Mutating an antibody Fv against a FluMu prophage protein

The starting design was an antibody Fv modelled against a Mu-like prophage FluMu N-terminal domain-containing protein from Gammaproteobacteria. All structures and binding outcomes here were predicted by computer, not measured.

The target sequence, possibly one domain of the protein: MEGNVVDGLWIRSVPESFRRCGFRFTREGYGIALSALTDAQVEQLMADPNLVVKRGEFSHFGERLA

The starting heavy (HC) and light (LC) variable domains: VH: EVQLVESGGGLVKPGGSLKLSCAASGFTFSKYFMSWVRQTPEKRLEWVATILPGGDPTYYPDSVKGRFTISRDNAKNSLYLQMSSLRSEDTAMYYCARSPKGSIFPGPLEYWGQGTSVTVSS VL: EIVLTQSPALMAASPGEKVTITCSVSLSSSRSYIFWYQQKSETSPKPWIYGTSNLASGVPVRFSGSGSGTSYSLTISSMEAEDAATYYCQQLYRLPLTFGGGTKLEIK

Folding the sequences together gives this model.
Amino acid sequence: MEGNVVDGLWIRSVPESFRRCGFRFTREGYGIALSALTDAQVEQLMADPNLVVKRGEFSHFGERLA
Amino acid sequence: EVQLVESGGGLVKPGGSLKLSCAASGFTFSKYFMSWVRQTPEKRLEWVATILPGGDPTYYPDSVKGRFTISRDNAKNSLYLQMSSLRSEDTAMYYCARSPKGSIFPGPLEYWGQGTSVTVSS
Amino acid sequence: EIVLTQSPALMAASPGEKVTITCSVSLSSSRSYIFWYQQKSETSPKPWIYGTSNLASGVPVRFSGSGSGTSYSLTISSMEAEDAATYYCQQLYRLPLTFGGGTKLEIK
Repeated sequence: MEGNVVDGLWIRSVPESFRRCGFRFTREGYGIALSALTDAQVEQLMADPNLVVKRGEFSHFGERLA
Repeated sequence: EVQLVESGGGLVKPGGSLKLSCAASGFTFSKYFMSWVRQTPEKRLEWVATILPGGDPTYYPDSVKGRFTISRDNAKNSLYLQMSSLRSEDTAMYYCARSPKGSIFPGPLEYWGQGTSVTVSS
Repeated sequence: EIVLTQSPALMAASPGEKVTITCSVSLSSSRSYIFWYQQKSETSPKPWIYGTSNLASGVPVRFSGSGSGTSYSLTISSMEAEDAATYYCQQLYRLPLTFGGGTKLEIK
């Protein structure tokens, strides 16, 4: 088991491709640790209707733990 | 089967420029975070740059920010590092490295290439 | 910047000896964890231990990792000649990403 936890956002875009906060997202998505984001970026990403954002605890391999 | 092959290293004078390349094969290149890491003559490992799958954003430590540019061409399965204003402390073996599948940025470095050597000397 | 200090920088061990390599971090968090890489002469580093304690694929079970807070370790329960290498720790929970200075382990 990967017993270590990363606080992060997993983000995918509603459209096929979408830029926000300097990131290019796709429908597949990817994860970004909170340590790599400012509070303003977190707020902006979580509020954008073109993005589907899951905030939580993840493994280093993207598995949501909580 | 995953392969990362760096090239473009060489000898360059301080203040000079050099562009490194990394050819990737054996995986769907466009889905992965890619990084450059260098190893100094004293054998210290230093993170140099990371680029996300879509080609941005890019991340750098202060020691190279503004002088180095990481980029990728997903159609060519290639990663690049453009280095300018080179200094003697940039002398190192430069490795191209790939994150694990599905990893969260920042993530560990699962596959490393053989490296390409850069020497900055007058 | 988070500084990782490895100890010792250089050590030797006889076959069968227990080996412990330490990585101290200058700043910790409740979610900090350490990655380990093994590098043999003339080769690039290989992932060895993920997330403090999880062995990478193919790593012999004589290796283990542990720690929390500011203190982490890599342990070899019984040294073998093939374990001679340099081991590096790495933190990934804050940018810039940083590595320890390395521990060169030699076989006696």

Residues are numbered sequentially along each chain, without an antibody numbering scheme. CDR-H3 lay along the target's G31–A33 strand and H60–G62 loop. CDR-H2 met target R19, F23, R24 and Y30, while CDR-L1 reached the target's N-terminal stretch. Each variant was compared with the parent, meaning the best design up to that point.

Variant HC G102L/F105M was predicted to be a poorer binder than the parent. In the parent, HC G102 made a backbone hydrogen bond with target G62, while HC F105 bonded to the backbone of target G31 and A33 and rested against A36. The variant could not be placed reliably, so either mutation might have disturbed this pairing.

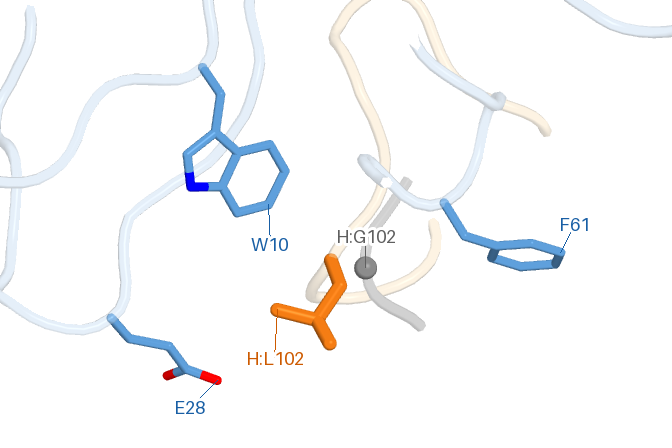
HC G102L near target W10, E28 and F61, with the old side chain gray, the new one orange and target residues blue. Each close-up shows one of several predicted models, with close polar atoms joined by dashes; the text counts only contacts that most of the models share.

Under LC S32F/Y33H, predicted binding was about the same, and the parent stayed. Neither serine nor phenylalanine at LC 32 held a steady contact. LC Y33 had touched target N4, V5, V6 and H60, hydrogen bonding to all but N4. The smaller histidine kept the bond to the V5 backbone and leaned on G3, suggesting that tyrosine's wider network was dispensable.

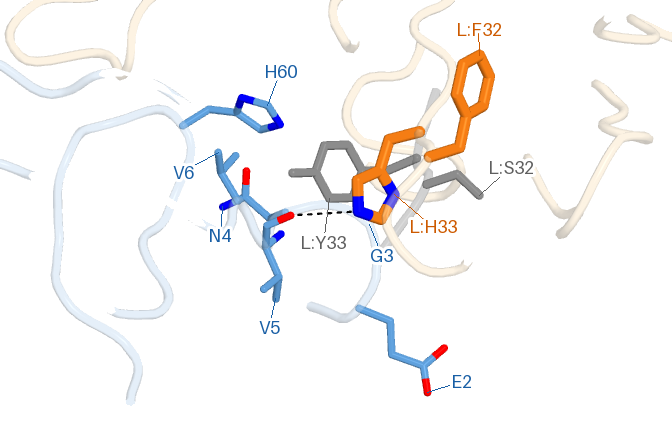
LC S32F/Y33H beside target E2–V6 and H60.

With HC D56W and LC Y50L, the expected result was a loss of binding. HC D56 had formed salt bridges with target R19 and R24. Tryptophan lay against both arginines and F23 but could not balance their charge, a plausible cost. Leucine at LC 50 still met target F61. Elsewhere, HC Y59 gained contact with target F23, while HC G102 lost its bond to G62, and HC K31 and LC R31 lost some packing.

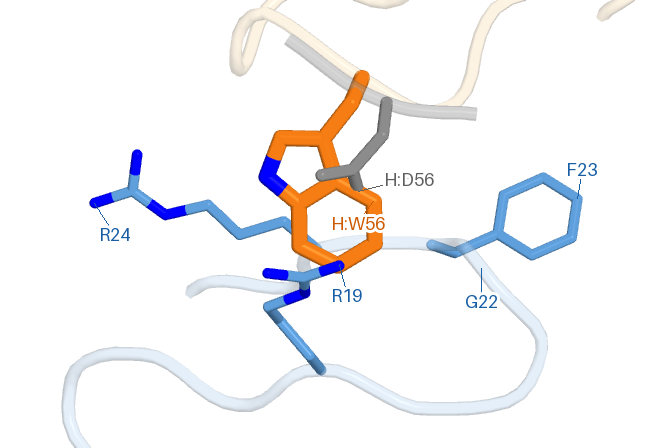
HC D56W among target R19, G22, F23 and R24.

Built into the parent, HC K31E/F105M loosened predicted binding and left no dependable model of the complex. HC K31 had formed a salt bridge with target E28, so glutamate would have put like charges together. F105M had now appeared in two weaker variants, casting suspicion on the loss of the aromatic ring without isolating it.

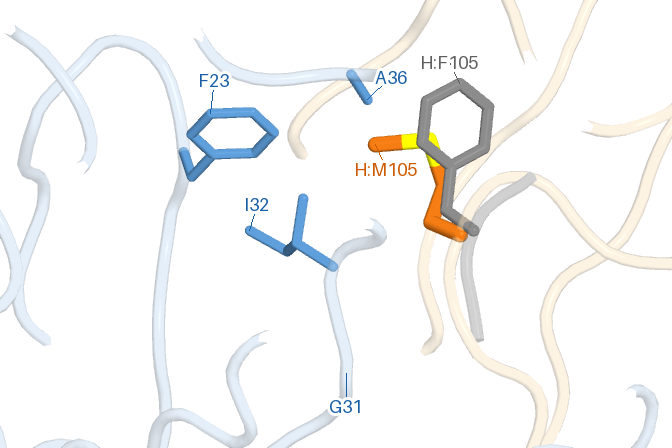
HC F105M with target F23, G31, I32 and A36.

The computed affinity of HC G102F with LC Y33H came out roughly even, so neither was kept. Phenylalanine at HC 102 preserved the backbone bond to target G62, and LC H33 traded tyrosine's contacts for packing and a backbone bond at target G3. HC 102 could apparently hold a large side chain, which made F105M the likelier problem in the first variant.

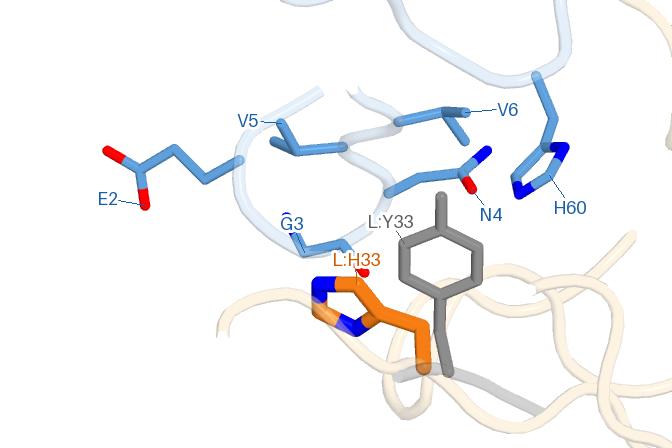
LC Y33H alongside target E2–V6 and H60.

Variant HC S103A/E110Y behaved as an improved binder in the prediction and became the parent. HC S103 had only grazed target G31, H60 and F61, and alanine brushed W10 and G62 as well. HC E110 had no steady partner, whereas tyrosine settled against target F61. HC D56 also gained a backbone bond with target R24. Less polar side chains may have suited this aromatic patch, though the credit could not be divided.

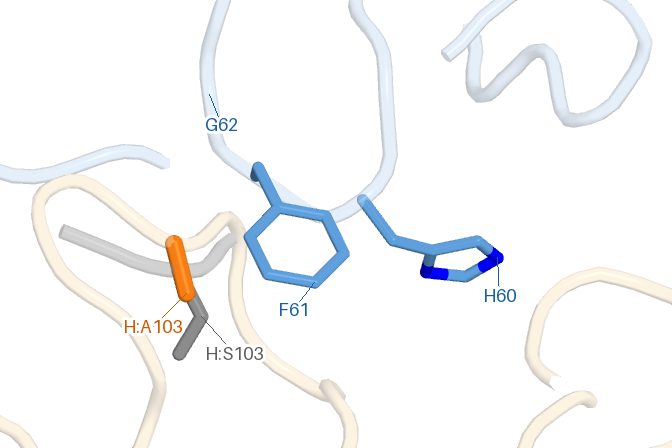
HC S103A next to target H60, F61 and G62.

Under HC D56G/I104L, modelled binding was far worse, with no trustworthy placement on the target. Glycine removed the carboxylate that had paired with target R19 and R24. HC I104 had nestled among target W10, G31, I32, A33, F58 and G62, and leucine, although the same size, branches farther from the backbone. Lost charge, altered shape or both could have been responsible.

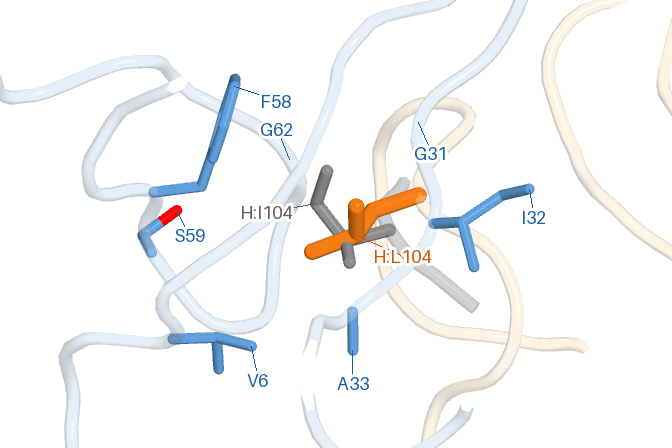
HC I104L with target V6, G31–A33, F58, S59 and G62.

Adding HC K31H and LC N54D brought a predicted improvement in binding, and both were carried forward. HC K31 by now touched target E28 without a salt bridge, and histidine kept that contact. LC N54 had merely skimmed target N4, but aspartate, a good acceptor for an amide's hydrogens, formed a hydrogen bond with it. That bond may have helped. The gain came even though HC Y110 lost contact with target F61.

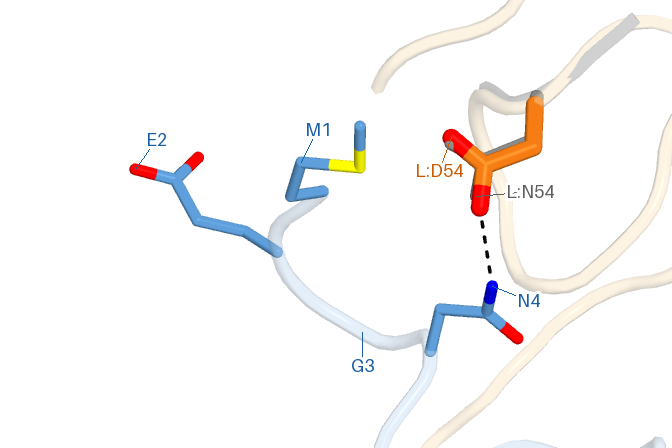
LC N54D near target M1–N4.

Introduced together, HC F33M and LC Y33G tightened predicted binding and gave a new parent. HC F33 no longer held its starting contact with target Y30, and methionine found no steady partner either. LC Y33 had covered target G3, N4, V5 and H60, while glycine only brushed G3. Its neighbours gained backbone hydrogen bonds, LC S30 with target G3 and LC R31 with G3 and N4. Removing the ring probably let CDR-L1 lie closer to the target's backbone, something histidine may have been too bulky to allow.

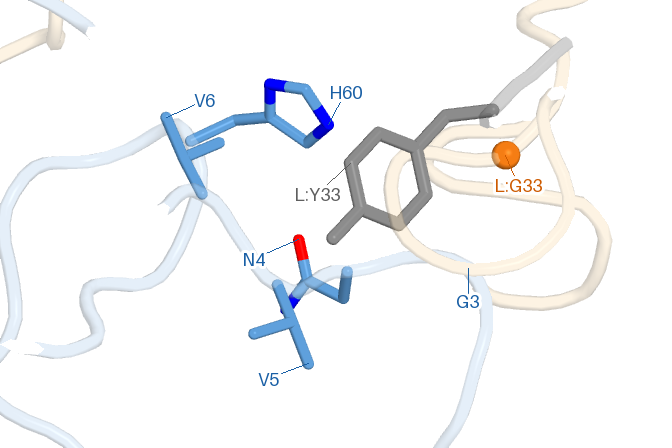
LC Y33G beside target G3–V6 and H60.

The expected affinity of HC I104L with LC R31K came out far behind the parent's. Leucine kept the backbone bond to target H60 but met W10 and F61 instead of V6, G31–A33, F58 and G62, suggesting a poor fit to isoleucine's pocket. LC R31 had formed salt bridges with target D7 and E57 and backbone bonds with G3–V5. Lysine, lacking arginine's broad guanidinium group, kept only the E57 bridge and packing against V5. LC S30 and S32 also lost their bonds to target G3 and H60, respectively.

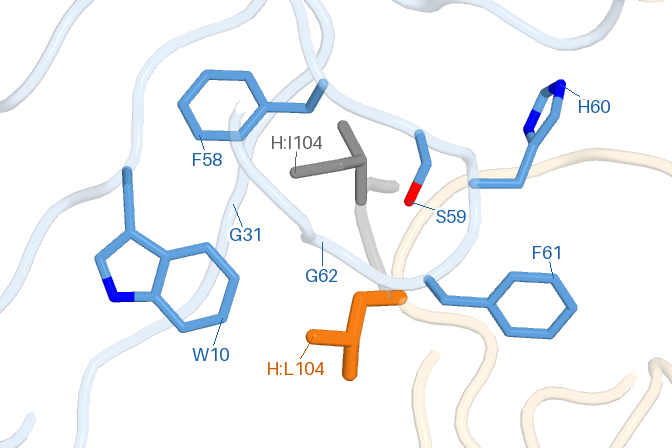
HC I104L with target W10, G31 and F58–G62.

The variant combining HC D56N and LC R31H was modelled as a severely compromised binder, and its position on the target was uncertain. Asparagine resembles aspartate but lacks the charge that paired with target R19. Histidine is short and mostly neutral, an unlikely substitute for arginine between target D7 and E57. Salt bridges at two separate sites were probably lost together.

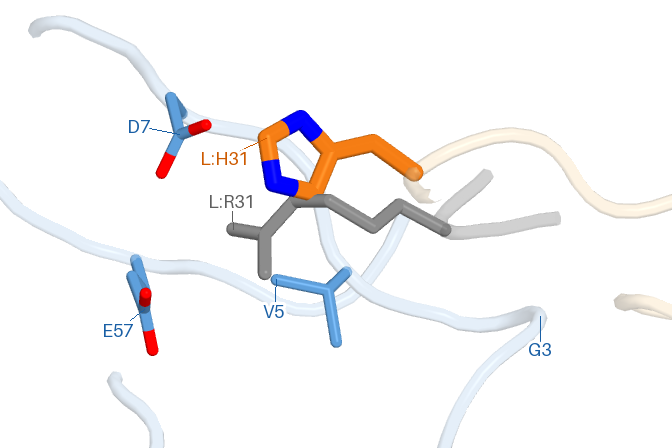
LC R31H, laid onto the parent's pose, with target G3, V5, D7 and E57.

Under LC R31W/S32M, computed binding was far worse, and no convincing complex emerged. Tryptophan offered no positive charge to target D7 and E57. LC S32 now took part in a backbone hydrogen bond to target H60, so methionine may have crowded it, even though this position had accepted phenylalanine before the loop gained its new contacts.

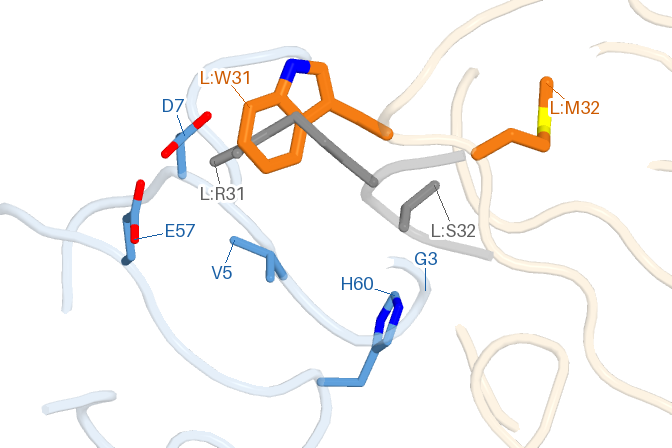
LC R31W/S32M, laid onto the parent's pose, with target G3, V5, D7, E57 and H60.

With HC F105L and LC S30R, the prediction was a large loss of binding, without a credible binding mode. Like methionine, leucine kept HC 105 hydrophobic but removed the ring that lay against target A36, perhaps unsettling the backbone bonds to G31 and A33. The long arginine at LC 30 could also have disrupted serine's backbone bond with target G3.

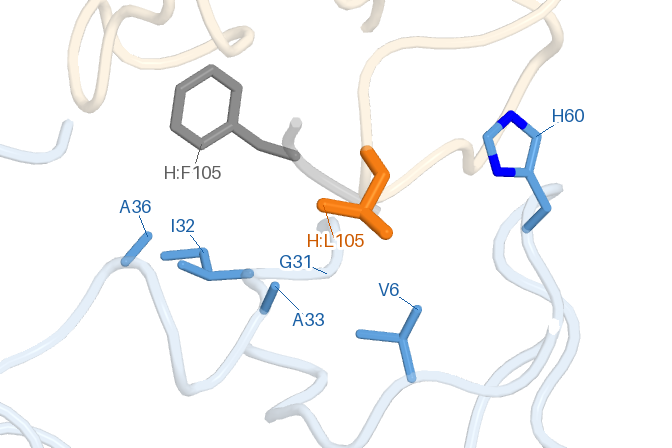
HC F105L with target V6, G31–A33, A36 and H60.

Placed in the parent, HC P100G/P108G sharply loosened modelled binding. HC P100's packing against target F61 dwindled to a glancing touch, and HC P108's faint contact with H60 vanished. HC I104 lost its backbone bond to target H60, and LC S30 and R31 lost theirs to G3. Regaining the HC D56 salt bridge to target R24 and the HC Y110 contact with F61 did not compensate. The rigid prolines had probably helped hold CDR-H3 in shape.

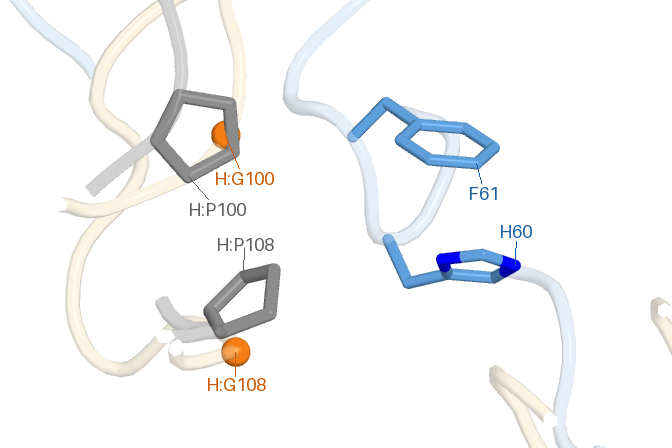
HC P100G/P108G near target H60 and F61.

The predicted affinity of HC P57N/A103L fell far behind, despite new contacts. Asparagine kept proline's contact with target F23 and added hydrogen bonds to the backbone of G22 and R24. HC A103 had lightly touched target G31 and H60–G62, whereas leucine pressed against Y30 and bonded to the G31 backbone. However, HC P53 lost target Y30, HC I104 lost I32, and HC D56 exchanged its backbone bond with R24 for a salt bridge. The bulkier leucine or the missing proline may have shifted the loops, but the contacts did not clearly explain so large a drop.

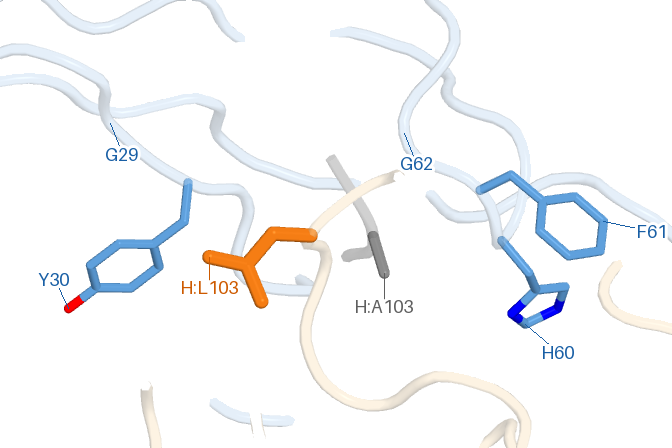
HC A103L with target G29, Y30 and H60–G62.

The best design overall carried HC K31H/F33M/S103A/E110Y and LC Y33G/N54D. It was predicted to bind far better than the starting design, with a confidently modelled interface.

Its sequence: VH: EVQLVESGGGLVKPGGSLKLSCAASGFTFSHYMMSWVRQTPEKRLEWVATILPGGDPTYYPDSVKGRFTISRDNAKNSLYLQMSSLRSEDTAMYYCARSPKGAIFPGPLYYWGQGTSVTVSS VL: EIVLTQSPALMAASPGEKVTITCSVSLSSSRSGIFWYQQKSETSPKPWIYGTSDLASGVPVRFSGSGSGTSYSLTISSMEAEDAATYYCQQLYRLPLTFGGGTKLEIK

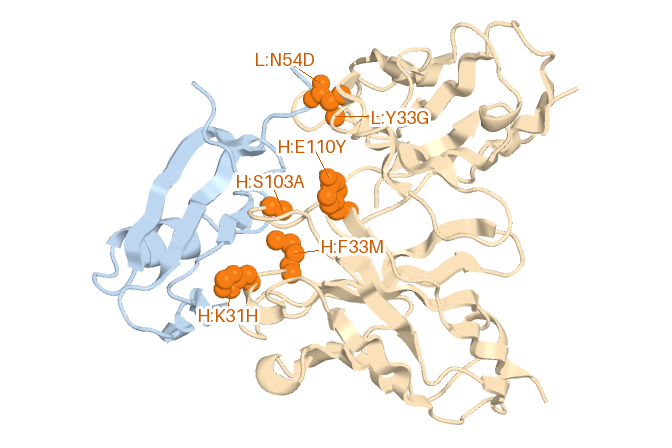
The final complex, with the target pale blue, the binder pale orange and side chains that differ from the start as orange spheres.

For this target, the predictions favor a CDR-H3 that pairs backbone to backbone with target G31, A33, H60 and G62. They favor isoleucine at HC 104 for the pocket around target V6, I32 and F58, phenylalanine at HC 105 against A36, a small residue at HC 103, and prolines at HC 100 and 108. On the flanks, they favor aspartate at HC 56 facing target R19 and R24, nonpolar HC L52, P53 and P57 over target F23 and Y30, and arginine at LC 31 between target D7 and E57. Glycine at LC 33, with serines at LC 30 and 32, appears to let CDR-L1 bond closely with the target.

Because mutations came in pairs, these preferences remain inferences. The predictions argue against removing the charges at HC 56 and LC 31, loosening CDR-H3 with glycines in place of its prolines, or assuming that similar side chains, such as leucine for HC I104 or lysine for LC R31, will do the same job.